# Reshaping a nanobody's CDR2 against an Agromyces cupin domain

The target is a cupin type-2 domain-containing protein from Agromyces, and the sequence shown may be one domain of it. Cupins are small proteins built around a β-barrel.

Target sequence: MADATHTVIATDLAALLDALPIEPGAVRSTRIHKGPGASVVRLSMDAGTVMKEHLAQAPLLVSVLDGRVALEVGGERIDLRSGGVIHIGARVPHAVEAINPSHLLLTVGERTPTAPDAAR

The binder is a nanobody, a single antibody domain that meets its target mainly through three loops, CDR1, CDR2 and CDR3.

Starting binder sequence: EVQLVESGGGLVEAGGSLRLSCVASGLTFSRYSSAWFRQVPGQEREFVSHINWVFDLEYYADSVKGRFTISRDNAKNAMYLQMNELKPDDTAVYYCAADSSNQDNPDLPEIYRFWGQGTQVTVSS

Computed backbone of the complex, before any changes:
Amino acid sequence: MADATHTVIATDLAALLDALPIEPGAVRSTRIHKGPGASVVRLSMDAGTVMKEHLAQAPLLVSVLDGRVALEVGGERIDLRSGGVIHIGARVPHAVEAINPSHLLLTVGERTPTAPDAAR
Amino acid sequence: EVQLVESGGGLVEAGGSLRLSCVASGLTFSRYSSAWFRQVPGQEREFVSHINWVFDLEYYADSVKGRFTISRDNAKNAMYLQMNELKPDDTAVYYCAADSSNQDNPDLPEIYRFWGQGTQVTVSS
């Protein structure tokens, strides 16, 4: 049925990690949930890989499930380890470097429109 | 038999706007990362913008940040480039490109397997 009130995305950490193993030299991603209000994405990054500066139209939470990443945002370099969480606003540029092999969970909110009154 | 067909190029005054479109057949943008590149004769293709398919991350070259916006419409199987505040230096042939992987190296043209034929954008002073 299309009208479920809830969806179990994952029951534990092992299920999340096993779904997207680290591959040598790779950044891999997959969307594991698309629902009203939020999407959930798994990201795995081998050590030394970089997601160059980018942005999304929606705000997101970046959660480190296992590993260590450096996040470049707002002119800062922020070190996040297992259990670390950062909120990044809509259209805020950021880059991610995996210092160690890393598993991330991204919770992507709803898009924030680019309104003329919000621009110069 | 993948085809990417660009449209929307033309002649525009500096400070003006254009919207480029790329319509695909034989592939589905909802499952492909895609990009815009541009080329001036005698120069290598220059990265402009990329949107990944997994959660719509947008990447922009420094020269276009704040002026250009990439987007897509999965219902129309189309990708767009909204170009505002155009400058003479934006004059080029603009190409649509796509790749089936979800790798996040958006600025390297050799990653992209499929390319359109290009559309000319000319920005006059």

Binder residues are numbered sequentially along the chain shown, not by an antibody scheme.

The site on the target has two characters. Its strands present a largely hydrophobic surface, including V27, V41, M51, L60 and L106, with the polar S29 and T30 and the charged R31 close by. Beside it runs a more polar loop, K52 to Q57, which mixes charges, a histidine and a few small or greasy residues. In the starting model, CDR2 of the binder covers most of this ground. Binder K65, in the framework, forms a salt bridge with target E53, and binder D107, in CDR3, forms one with target K52.

The structures here are models, and every change in binding is a computed prediction, not a measurement.

## 1. L57D and E58Q

Modeling suggested that, upon L57D and E58Q, the binder lost a great deal of affinity for the target, so the parent was kept. Both residues sit in CDR2. In the parent, L57 packed against target H54, while E58 hydrogen-bonded to L55, backbone to backbone, and to Q57, packing on both. The variant could not be placed on the target with confidence, so its new contacts are unknown. L57D put a charge where a greasy side chain had been, which probably hurt, but the pair cannot be split into separate contributions.

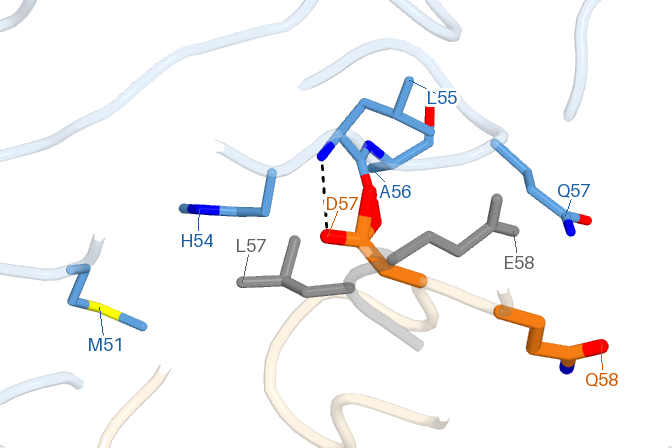
Close-up of L57D and E58Q, with the old side chains in gray, the new ones in orange and target residues M51, H54, L55, A56 and Q57 in blue. Dashes in these pictures mark polar contacts in a single prediction; the discussion ignores those that don't recur across predictions.

## 2. L57Y

L57Y within the binding region was predicted to disfavor binding to the target, a plain loss, and it was not carried forward. The new tyrosine reached much further than leucine had: it kept H54 and added M51, A56, L60 and L106 of the target. Its neighbor F55 paid for this, losing its packing on L106 and V108 while picking up S29. One inference is that two large rings competed for the same hydrophobic patch, so that the contacts gained at 57 did not make up for those lost at 55.

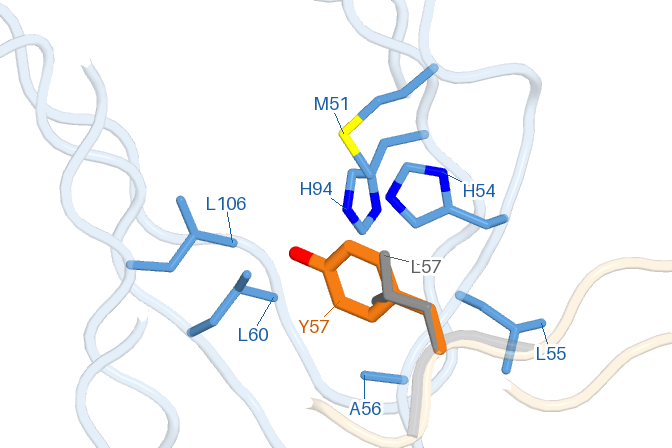
Close-up of L57Y, with target residues M51, H54, L55, A56, L60, H94 and L106.

## 3. D104Q

It seemed from the predictions that D104Q, when placed in the parent, was inconsequential for binding, and the parent stayed in place. D104 lies in CDR3 and packed on V27 and M51 of the target. Glutamine, longer and uncharged, held on to V27 but let go of M51, and V54 in CDR2 lost its packing on S29. Since the prediction hardly moved, these contacts were probably worth little, as was the negative charge at 104 in this setting.

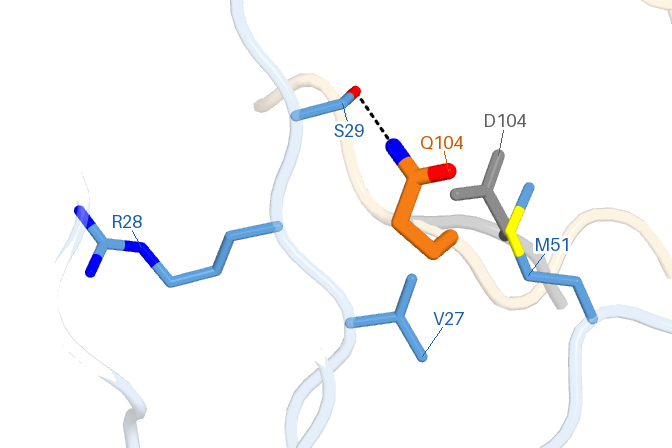
Close-up of D104Q, with target residues V27, R28, S29 and M51.

## 4. E58W

With the parent as the baseline, E58W was predicted to lower affinity for the target sharply, and it was dropped. This mutation tested position 58 alone. Glutamate had been bonded to both L55 and Q57; with tryptophan, the model no longer settled on a reliable arrangement. The likely reason is that a bulky, mostly nonpolar ring system is a poor replacement for a compact acid that hydrogen-bonds to a polar partner.

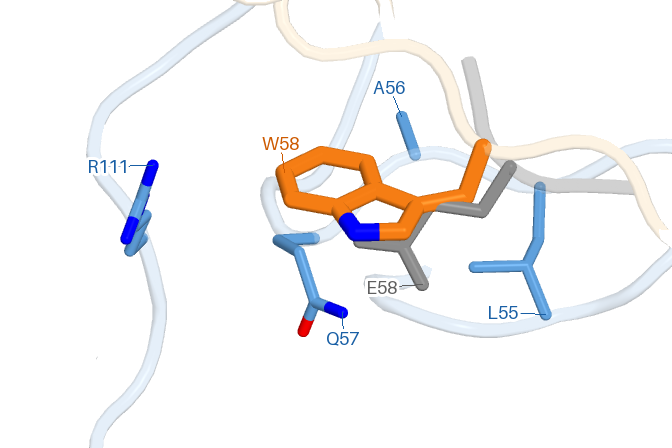
Close-up of E58W, with target residues L55, A56, Q57 and R111.

## 5. S34M and N102D

Against the target, the variant with S34M and N102D was predicted to perform on par with the parent, which was retained. S34, in CDR1, had no lasting contact with the target, and neither did the methionine that replaced it. N102, in CDR3, only grazed V27 and S29, and aspartate did the same. With the contacts unchanged, a flat result is unsurprising.

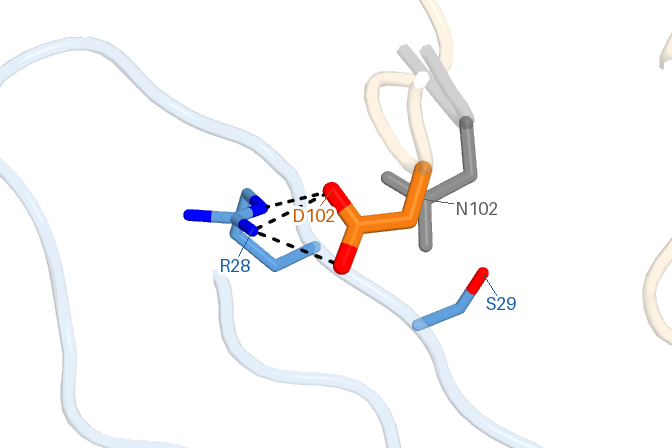
Close-up of N102D, with target residues R28 and S29.

## 6. L57M and N102F

Modeling suggested that, upon L57M and N102F, the binder lost affinity for the target, a plain drop, and the parent was left unchanged. L57 had packed on H54, and N102 had made only slight contact with V27 and S29. Neither new side chain could be located dependably against the target. Methionine is about as hydrophobic as leucine, so polarity at 57 does not account for the loss, and the contacts do not show which mutation was responsible.

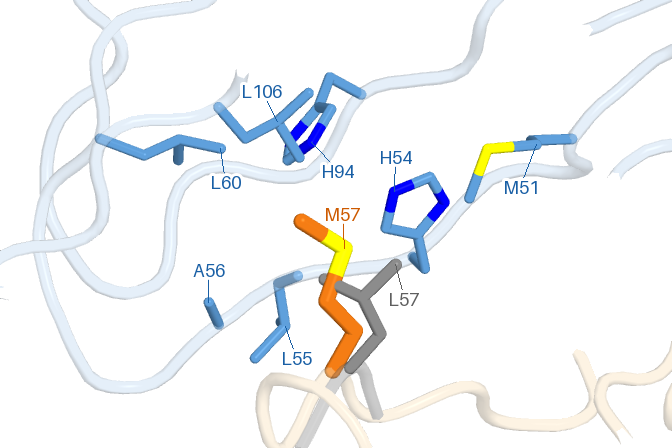
Close-up of L57M, with target residues M51, H54, L55, A56, L60, H94 and L106.

## 7. L57I, E58D and N102H

The combination of L57I, E58D and N102H within the binding region was predicted to disfavor binding strongly, and the parent remained. E58D kept the negative charge but shortened the side chain, which may have cost it the reach to target Q57. L57I kept a greasy residue facing H54, and N102H altered a position with little contact. The modeled complex was too uncertain to show what replaced the old interactions, and the three effects cannot be separated.

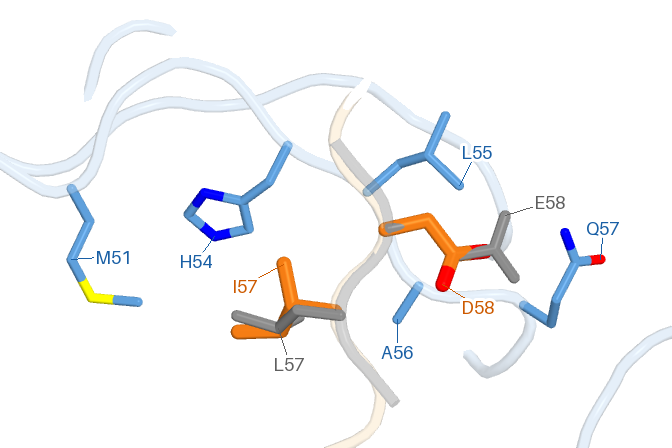
Close-up of L57I and E58D, with the variant laid onto the earlier design's pose and target residues M51, H54, L55, A56 and Q57.

## 8. F55R, Y59S and N102I

It seemed from the predictions that F55R, Y59S and N102I, when placed in the parent, were highly unfavorable to binding, and none was adopted. In CDR2, F55 had packed on the hydrophobic V41, L106 and V108 of the target, while Y59 had packed on K52, E53 and H54 and hydrogen-bonded to H54. No trustworthy placement emerged for the variant. A charged arginine facing three greasy residues is a plausible culprit, though serine also removed the ring at 59.

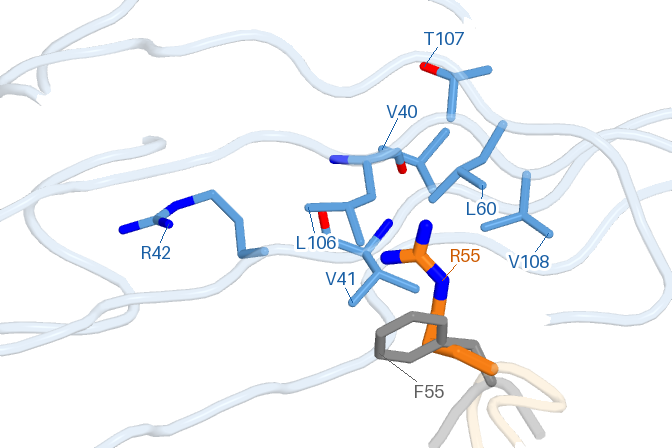
Close-up of F55R, with the variant laid onto the earlier design's pose and target residues V40, V41, R42, L60, L106, T107 and V108.

## 9. E58P, Y59D and N102R

With the parent as the baseline, E58P, Y59D and N102R together were predicted to lower affinity greatly, so the parent stood. The first two mutations struck neighboring CDR2 residues that together covered the target's loop from K52 to Q57. Proline's side chain cannot hydrogen-bond to Q57 as glutamate did, and aspartate has no ring to lay against K52 and H54. Those losses probably contributed, but the variant's own contacts could not be modeled reliably, and N102R changed at the same time.

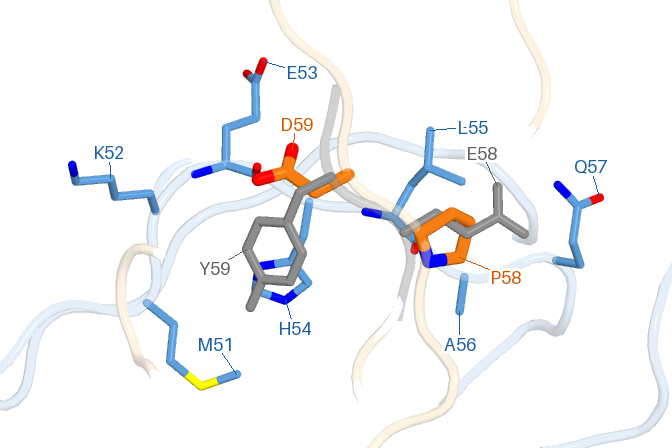
Close-up of E58P and Y59D, with the variant laid onto the earlier design's pose and target residues M51, K52, E53, H54, L55, A56 and Q57.

## 10. W53Y

Against the target, the W53Y variant was predicted to perform better than the parent, and it became the new parent. Residue 53 is in CDR2, at the margin of the interface: tryptophan made only marginal contact with target R31, and so did tyrosine. The contacts do not explain the gain.

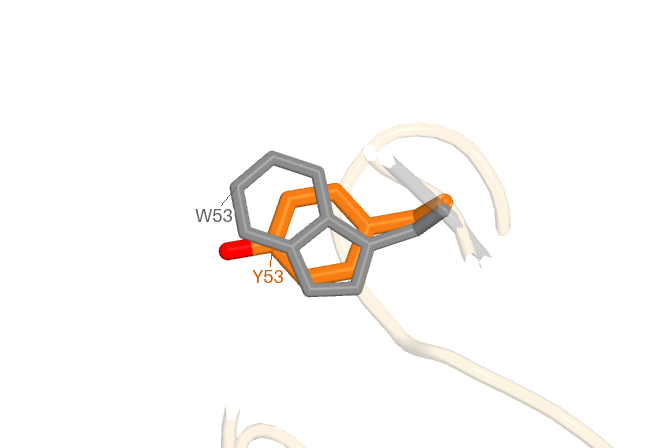
Close-up of W53Y, where no target residue is close enough to be drawn.

## 11. R31K, F55I and L57F

Modeling suggested that, upon R31K, F55I and L57F, the binder gained affinity for the target, and this variant became the parent. Binder R31, in CDR1, had no steady contact, and neither did its lysine replacement. I55 kept packing on V41 and L106 but gave up V108. F57 spread from H54 onto M51, A56, L60 and L106, the same set the tyrosine had reached earlier. D104 also gained a hydrogen bond to the backbone of V27. A smaller residue at 55 may have left room for a ring at 57, though the three mutations were never tested apart.

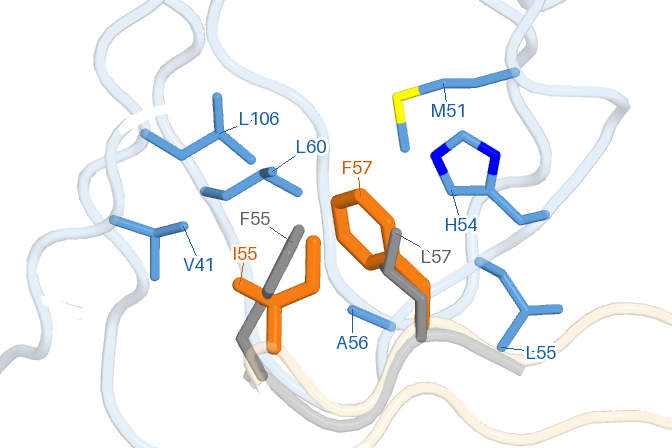
Close-up of F55I and L57F, with target residues V41, M51, H54, L55, A56, L60 and L106.

## 12. N52E and Y59T

N52E and Y59T within the binding region were predicted to disfavor binding, a plain loss, and the parent was kept. N52, in CDR2, did not contact the target before or after. Y59 had packed on K52 and H54, whereas threonine only skimmed E53 and H54. In CDR3, the hydrogen bonds from N102 to S29 and from D104 to the V27 backbone also disappeared. Losing the aromatic ring at 59 is the likeliest cause, but N52E cannot be excluded.

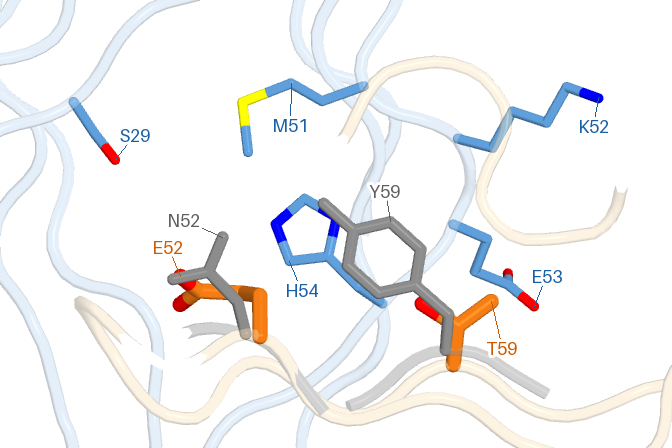
Close-up of N52E and Y59T, with target residues S29, M51, K52, E53 and H54.

## 13. F57K, Y59L and D104S

It seemed from the predictions that F57K, Y59L and D104S, when placed in the parent, were severely unfavorable to binding, and all three were discarded. F57 had been buried among M51, H54, A56, L60 and L106, Y59 had packed on K52 and H54, and D104 had both packed on V27 and bonded to its backbone. The model gave no dependable picture of the replacements. Lysine's charge fits poorly with so hydrophobic a setting and probably did harm, but its share of the loss is unknown.

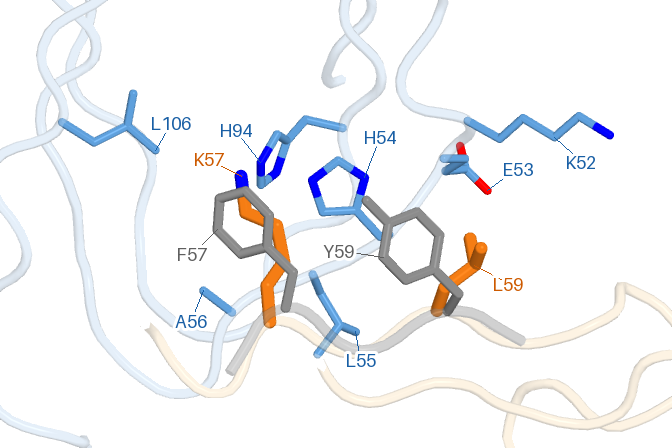
Close-up of F57K and Y59L, with target residues K52, E53, H54, L55, A56, H94 and L106.

## 14. I55K

With the parent as the baseline, I55K was predicted to lower affinity for the target by a large margin, and it was not kept. Here position 55 changed alone. Lysine found a hydrogen bond to S29 and packed on V41 and M51, but lost L106, and D104 lost its bond to the V27 backbone. The new contacts evidently did not compensate, probably because a charged side chain is costly on a greasy surface.

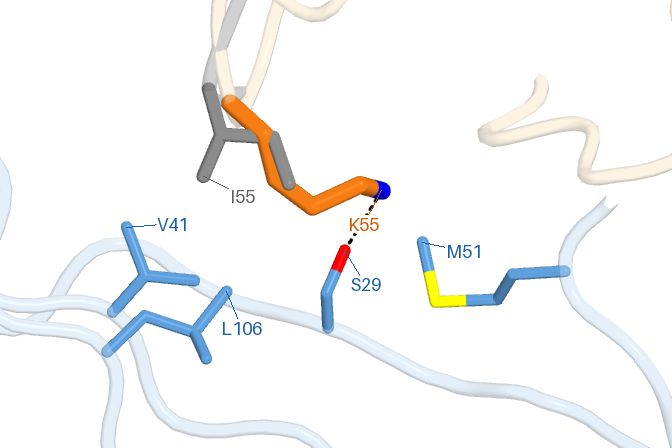
Close-up of I55K, with target residues S29, V41, M51 and L106.

## 15. N52D and N102D

Against the target, the variant with N52D and N102D was predicted to perform better than the parent, and it took over as parent. Residue 52 remained free of steady target contacts. At 102, aspartate gave up asparagine's hydrogen bond to S29 and gained nothing lasting in return. The contacts therefore do not explain the improvement, and the two mutations cannot be ranked.

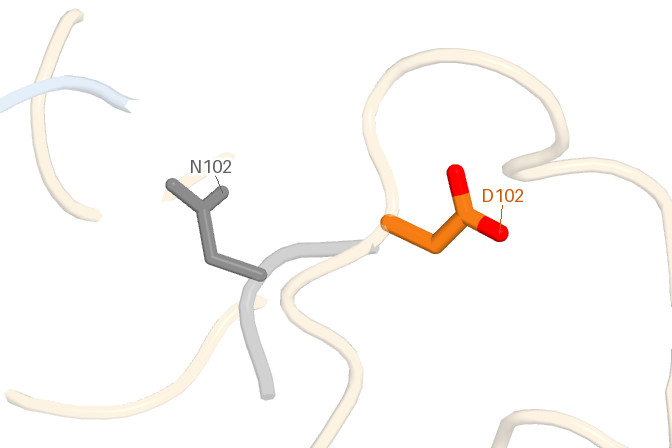
Close-up of N102D, with the old binder laid onto the new pose and no target residue close enough to be drawn.

## 16. V54I and D56G

Modeling suggested that, upon V54I and D56G, the binder retained its affinity for the target, so the parent was not replaced. Both positions are in CDR2. V54 packed on S29 and T30 and made a backbone hydrogen bond to target R31; the larger isoleucine kept all this and added packing on R31 and V41. D56 had lightly touched L55, A56 and R111, and glycine lost R111. E58 also lost its packing on Q57. Small gains and losses may have canceled out.

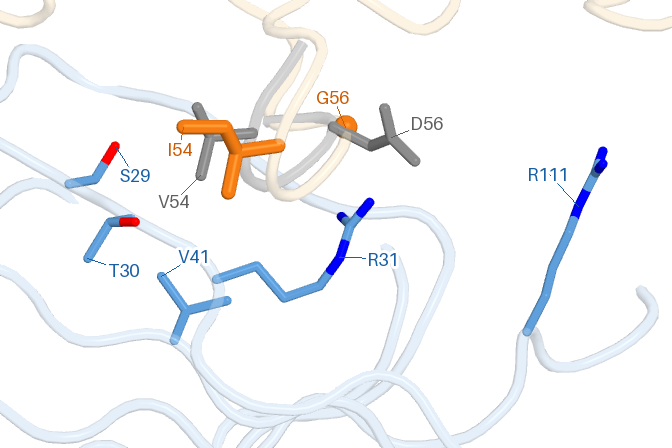
Close-up of V54I and D56G, with target residues S29, T30, R31, V41 and R111.

## The best design and what this target wants

The best design overall was the variant with N52D and N102D, which also carries R31K, W53Y, F55I and L57F. It was predicted to bind far better than the starting binder.

Final binder sequence: EVQLVESGGGLVEAGGSLRLSCVASGLTFSKYSSAWFRQVPGQEREFVSHIDYVIDFEYYADSVKGRFTISRDNAKNAMYLQMNELKPDDTAVYYCAADSSDQDNPDLPEIYRFWGQGTQVTVSS

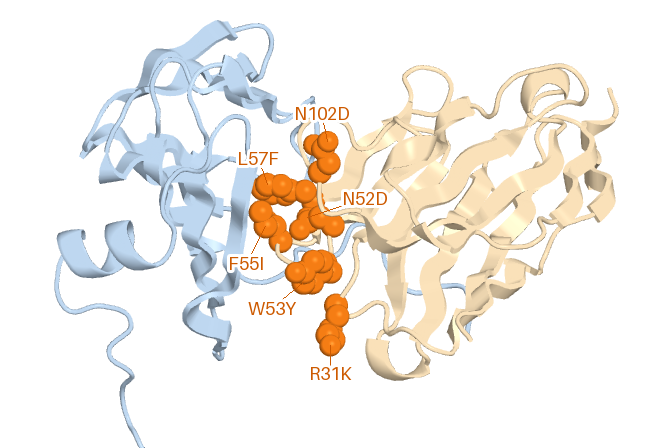
The whole final complex, with the target in pale blue, the binder in pale orange and the side chains that differ from the start as orange spheres.

The predictions favor a CDR2 that matches both halves of the site. Position 55 should be hydrophobic, to sit against V41: lysine there failed badly on its own, and arginine failed in company. Position 57 faces M51, H54, A56, L60 and L106, and phenylalanine served well there once isoleucine was at 55. Tyrosine made the same contacts beside F55 and still lost, so reach alone is not enough. Charges at 57 appeared only in variants that lost heavily, alongside other mutations.

Position 58 is best left as glutamate, which bonds to L55 and Q57. Tryptophan was strongly disfavored by itself, and glutamine, aspartate and proline all appeared in losing combinations. Position 59 favors tyrosine, packed on K52 and H54; serine, aspartate, threonine and leucine each came with a loss, though never alone. Position 54 suits a small or medium greasy residue, with valine and isoleucine looking equivalent.

CDR3 is less clear. D104 tolerated glutamine in the starting design, and aspartate at 102 was acceptable in both variants that carried it. The salt bridges from K65 to E53 and from D107 to K52 were never tested, so keeping them is merely prudent. Finally, W53Y helped with almost no contact to show for it, a reminder that residues at the rim can matter in ways a contact list does not reveal.